Biochemist: Which surface of the target does this nanobody cover?

Structural biologist: A mostly helical face in the C-terminal half of small ribosomal subunit protein bS20 from Acidiphilium cryptum, including a short connecting loop. The structures and binding effects are all computed, so they are plausible estimates rather than measurements.

Biochemist: I number each chain sequentially, without an antibody scheme.

The target is: MANIASAQKRIRQTLVRTARNKARRSRVHSFIRKVEEAIATGNHIEARTAFIAAQPELQRAVTKGVLKANTASRKLSRLSARVKALSASA

The starting nanobody is: QVQLQESGGGLVQPGGSLRLSCAASGSIARIGILGWYRQPPGKQREWVATIIRSGNTFYADSVKGRFAISRDNAKNTVYLQMNDLKPEDTAVYYCNALWGRGASWGQGTQVTVSS

Structure prediction before any mutation:
Amino acid sequence: MANIASAQKRIRQTLVRTARNKARRSRVHSFIRKVEEAIATGNHIEARTAFIAAQPELQRAVTKGVLKANTASRKLSRLSARVKALSASA
Amino acid sequence: QVQLQESGGGLVQPGGSLRLSCAASGSIARIGILGWYRQPPGKQREWVATIIRSGNTFYADSVKGRFAISRDNAKNTVYLQMNDLKPEDTAVYYCNALWGRGASWGQGTQVTVSS
Repeated sequence: MANIASAQKRIRQTLVRTARNKARRSRVHSFIRKVEEAIATGNHIEARTAFIAAQPELQRAVTKGVLKANTASRKLSRLSARVKALSASA
Repeated sequence: QVQLQESGGGLVQPGGSLRLSCAASGSIARIGILGWYRQPPGKQREWVATIIRSGNTFYADSVKGRFAISRDNAKNTVYLQMNDLKPEDTAVYYCNALWGRGASWGQGTQVTVSS
């Protein structure tokens, strides 16, 4: 019986943490999606602008523990190459 | 866990240059993301530049074309070359290293751009 209050507190803390982490992941994915969409339109300026905005968000997600550093590094490298390719095709 | 120490800050006139160094206590060769942040007086820390393991570099719009980040894996050191400095670049500059799901930060070095 004494553990019911402690268990309820742990459940509440877990729900807040889970929601926060989901929001953080959704935020960074939204920035990545904007880069992908801009690349798909072929608009280099729009894609570059979106990519610059996404860079600190990917890094922040790593700092907050919701994304691994190597995962963020690979995404930055791949997105950078795709954005650069748009300027070469003009 | 890598420890980081910044150096190279100082007082410089507008239009001047400084080179910041960030010495690491261990190998940086496998660290996927190394970067510089700055905290202007009375403001929140803001991202400045990043170099990833592949060698690609990224910059905030406010410093692009003026700042250059680089790394020397043999010396376990990250650099920030700052050219054409402006009063708005005045801040404490921090280097960081991201590995796994966390970060290591240096203690900071003051850069002041004033006439």

What does R101K in CDR3 do?

Structural biologist: It ranks lower, so the start stays. Neither version has a reliable placement on the target, leaving no contacts to explain the difference.

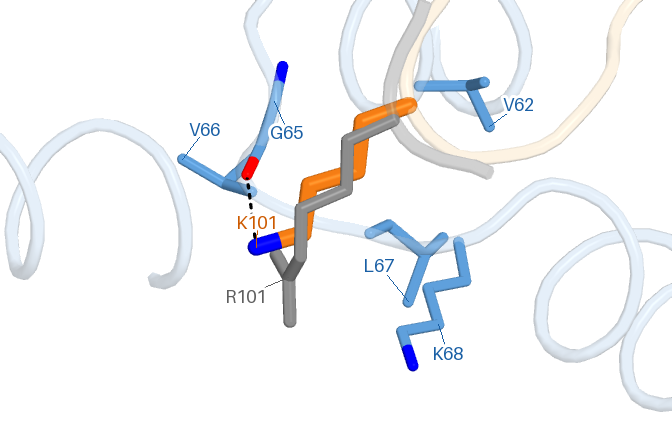
R101K near target V62, G65 and K68, with the old side chain gray, the new one orange and target residues blue. In every panel, a dashed line is a polar contact in that particular model; the text counts only contacts that most of the models share.

Biochemist: And G32P in CDR1?

Structural biologist: That mutant is a far better predicted binder and becomes the best design so far. The nanobody now takes a definite position, with its P32 against target A69 and N70 and a backbone hydrogen bond to target S73. Replacing flexible glycine with rigid proline probably steadies the loop in a fitting shape.

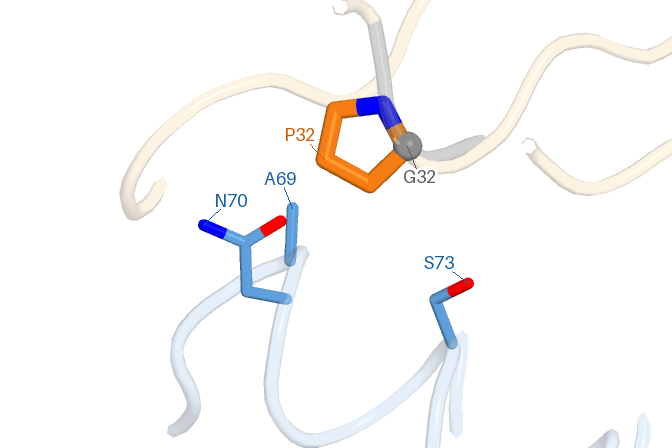
G32P beside target A69, N70 and S73.

Biochemist: What about N56E in CDR2?

Structural biologist: It ranks higher and is kept. The asparagine only grazes target S77 and S80, whereas glutamate hydrogen-bonds to S80 and forms a salt bridge with target K84. Its extra reach and negative charge seem to suit this polar patch.

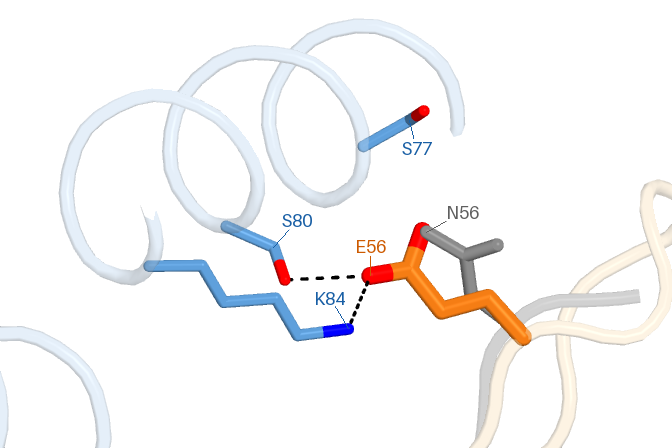
N56E with target S77, S80 and K84.

Biochemist: How does I52P in the same loop fare?

Structural biologist: It ranks far lower and is dropped. The binder's isoleucine rests on target S77, while proline just brushes S73. Binder F58 also loses target L76, suggesting that proline disturbs the loop as well as shortening the side chain.

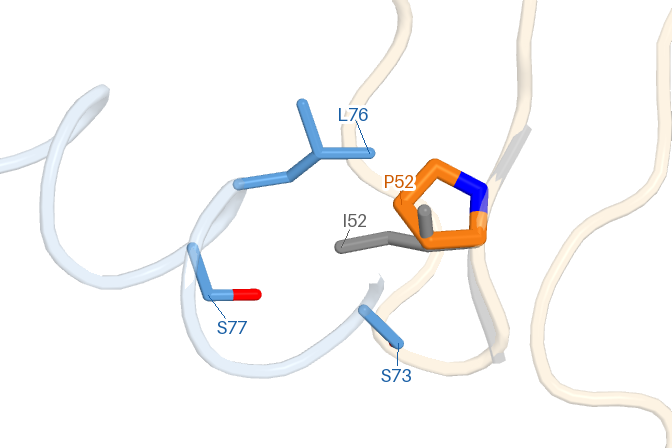
I52P with target S73, L76 and S77.

Biochemist: And L98K in CDR3?

Structural biologist: It is a poorer predicted binder, so leucine stays. Lysine keeps the contacts with target Q59 and V62 and adds a hydrogen bond to Q59. However, binder I33 loses Q59 and binder W47 loses target P56. The new bond apparently cannot repay the disturbed packing or the cost of partly burying a charge.

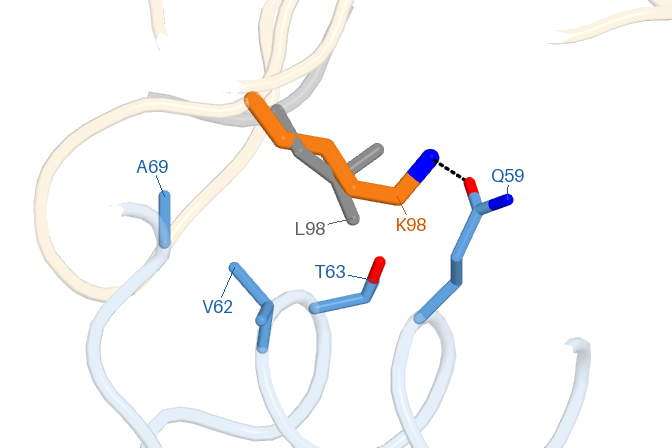
L98K near target Q59, V62 and T63.

Biochemist: What happens with R101I?

Structural biologist: The mutant ranks far lower and is discarded. Both side chains lie against target G65 and K68, but isoleucine lacks arginine's hydrogen bond to the G65 backbone. Removing a positive charge beside K68 might look helpful, yet this loop may prefer a long, flexible, polar neighbor to a branched, greasy one.

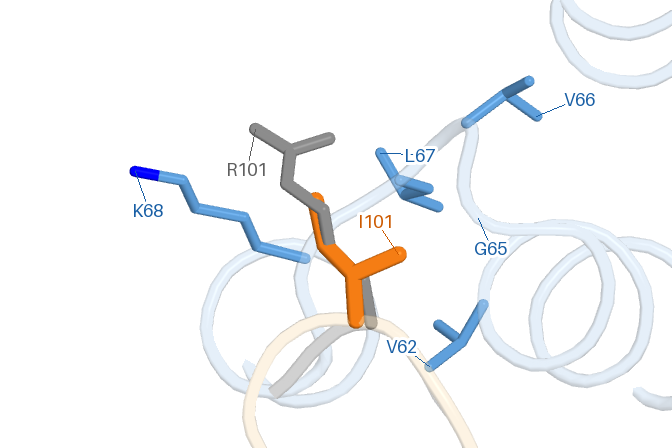
R101I beside target G65, L67 and K68.

Biochemist: And T50I+W99Y+R101K together?

Structural biologist: They make a better predicted binder, and all three join the best design so far. Binder position 50 trades a hydrogen bond to target Q59 for packing against it. Binder Y99, like the tryptophan, only skims target A69. Binder K101 still meets target G65 and K68, without the hydrogen bond, so that bond looks dispensable.

Elsewhere, binder W47 gains Q59 as binder I33 loses it, and binder D61 loses its salt bridge to target R48. Snugger packing around Q59 may contribute, but no single swap can take the credit.

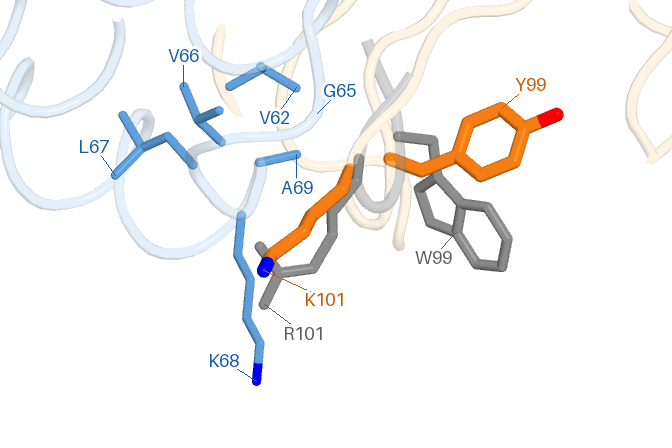
R101K and W99Y near target G65, K68 and A69.

Biochemist: What does L98F do?

Structural biologist: It ranks far lower, and leucine remains. Phenylalanine keeps target V62 but exchanges Q59 for T63. Binder I33 shifts from target A72 and S73 to A69, and binder G102 loses its backbone hydrogen bond with V62. The ring seems too bulky to fit without displacing its neighbors.

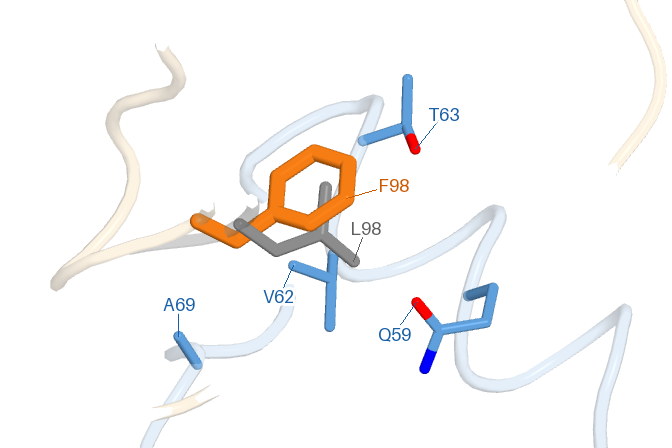
L98F with target Q59, V62, T63 and A69.

Biochemist: How about P32K+I52Q+G102W?

Structural biologist: This is a far poorer predicted binder and is set aside. It has no dependable placement, whereas before, binder P32 meets target A69 and N70, binder I52 meets target S77, and binder G102 bonds to the backbone of target V62. Any of the three swaps could be responsible.

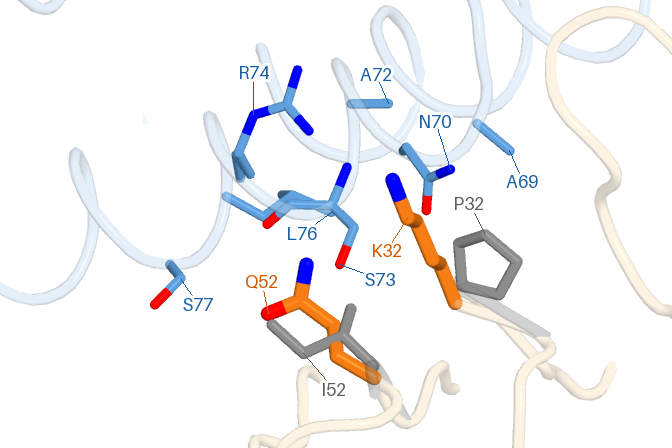
I52Q and P32K laid onto the earlier design's pose, near target A69, N70 and S77.

Biochemist: And R53S+Y99H+G102M?

Structural biologist: It ranks about level, so nothing is carried forward. Binder R53 hardly reaches target N70 and S73, while serine hydrogen-bonds to S73, and binder I52 gains target L76. Binder H99 remains marginal at target A69, and binder M102 gives up the backbone bond to target V62 for a glancing touch. Gains and losses may cancel.

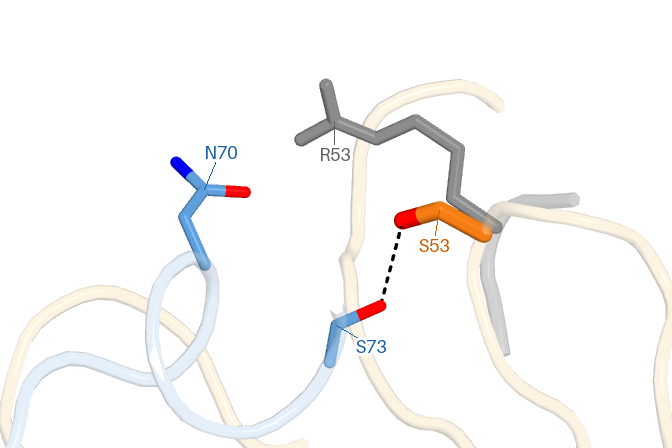
R53S beside target N70 and S73.

Biochemist: What about P32V?

Structural biologist: Valine ranks lower, so proline stays. Both contact target A69 and N70. Binder E56 gains a hydrogen bond to target S77 and binder D61 regains target R48, but binder I33 loses target A72 and binder I52 loses S77. Valine plausibly supplies proline's nonpolar surface without the same backbone restraint.

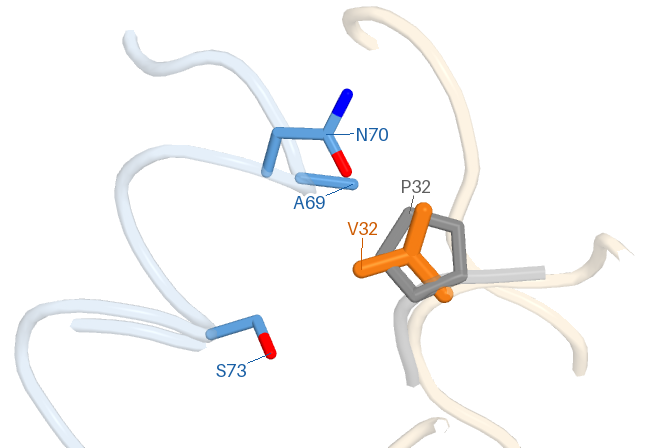
P32V with target A69, N70 and S73.

Biochemist: And G100T in CDR3?

Structural biologist: It is a far poorer predicted binder and is not kept. The glycine makes a backbone-to-backbone hydrogen bond with target A69, while with threonine the nanobody's position becomes uncertain. So close an approach may leave no room for a side chain.

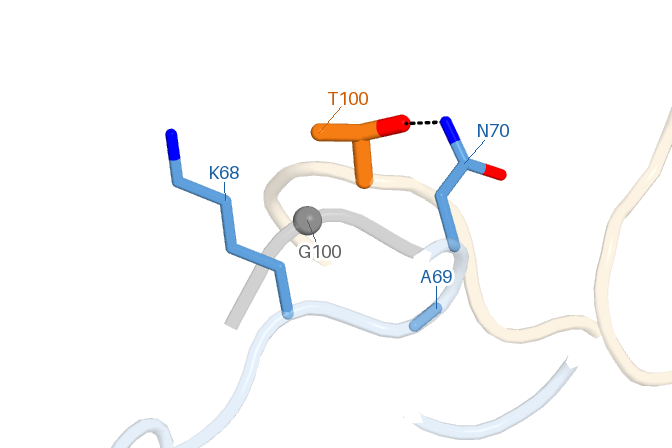
G100T near target K68, A69 and N70.

Biochemist: How does G100L compare with the best design so far?

Structural biologist: It too ranks far lower, and glycine stays. Again the arrangement bonded to target A69 gives way to no clear docking. Polar and nonpolar replacements both suffer, which points to glycine's size or backbone freedom.

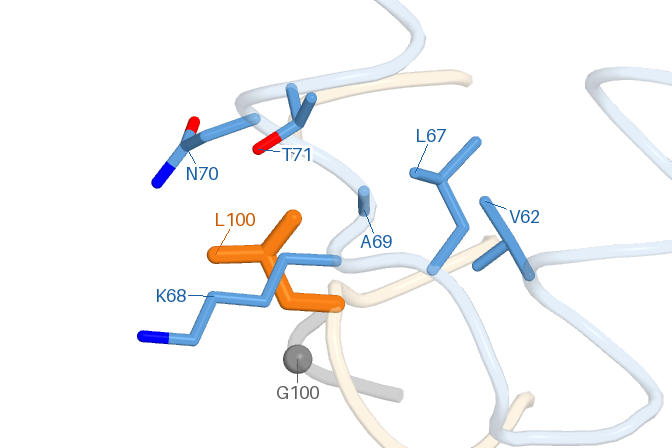
G100L laid onto the earlier design's pose, near target K68, A69 and N70.

Biochemist: What does F58R in CDR2 do?

Structural biologist: That mutant ranks far lower and is dropped. The phenylalanine nestles among target F51, Q55, L76 and S80, and with arginine no convincing complex emerges. A charged group probably suits this partly hydrophobic patch badly.

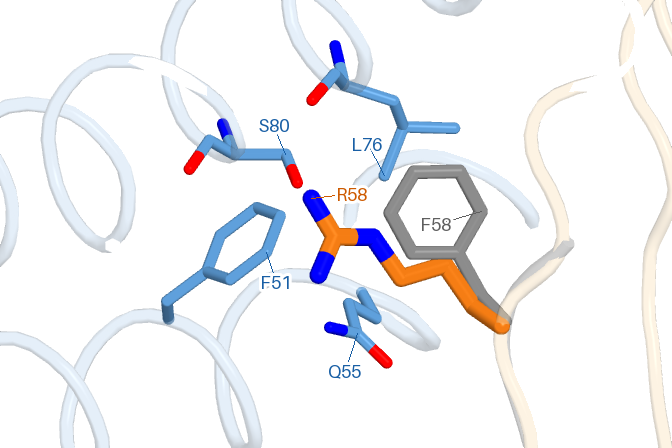
F58R laid onto the earlier design's pose, with target F51, Q55, L76 and S80.

Biochemist: And I33S in CDR1?

Structural biologist: Serine gives a far poorer predicted binder, so isoleucine remains. Isoleucine covers target A72 and S73, whereas the mutant cannot be placed reliably. A small polar side chain presumably cannot fill that space.

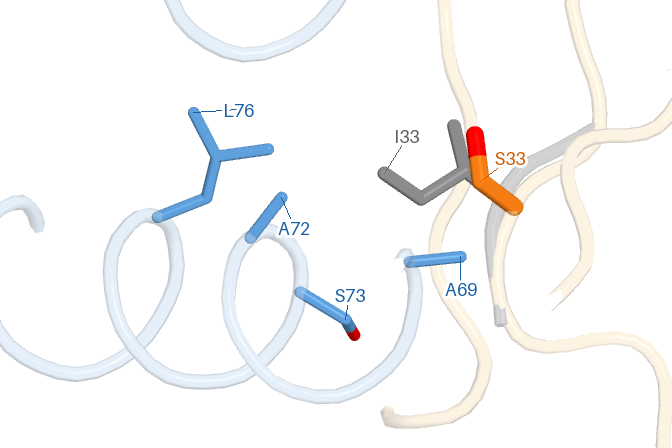
I33S laid onto the earlier design's pose, near target A72, S73 and L76.

Biochemist: What about I33L+I50Q+F58Y?

Structural biologist: It ranks far lower and is not adopted. Binder L33 keeps target S73 but loses A72, and binder Y58 loses target L76. Binder Q50 still contacts target Q59 and adds a hydrogen bond, but binder W47 loses Q59 and binder G102 loses its bond to target V62. Exact shape seems to matter, though the swaps' effects cannot be separated.

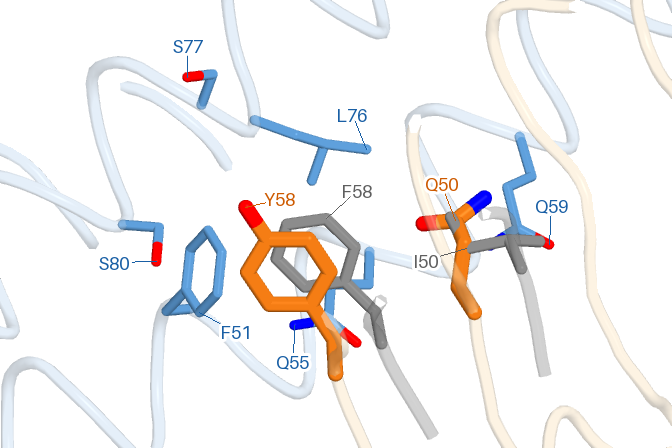
F58Y and I50Q with target F51, Q55, Q59 and L76.

Biochemist: Which design comes out best overall?

Structural biologist: The one carrying G32P+T50I+N56E+W99Y+R101K, a far better predicted binder than the start, with a confidently modelled interface.

Its sequence is: QVQLQESGGGLVQPGGSLRLSCAASGSIARIPILGWYRQPPGKQREWVAIIIRSGETFYADSVKGRFAISRDNAKNTVYLQMNDLKPEDTAVYYCNALYGKGASWGQGTQVTVSS

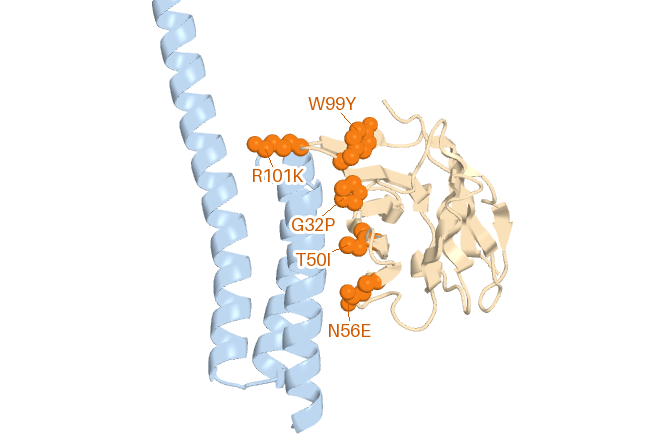
The whole final complex, with the target pale blue, the binder pale orange and side chains that differ from the start as orange spheres.

Biochemist: So what does this target want from a binder?

Structural biologist: The predictions favor closely fitted nonpolar side chains along its helices. Naming the binder's residue first, these are rigid P32 on A69 and N70, I33 on A72 and S73, I52 on S77, F58 against F51 and L76, and L98 on Q59 and V62. Binder W47 and I50 also flank target Q59, which hydrogen-bonds to binder Y37.

They also favor acidic E56 on the binder facing target S80 and K84, and a CDR3 that approaches backbone to backbone. That means glycine at binder position 100 for target A69, less certainly glycine at 102 for target V62, and lysine or arginine between them.

They disfavor, on the binder, proline at 52, charge or an aromatic ring at 98, arginine at 58, serine at 33, added bulk at 100 and isoleucine at 101. An extra hydrogen bond is not expected to help when the surrounding packing suffers.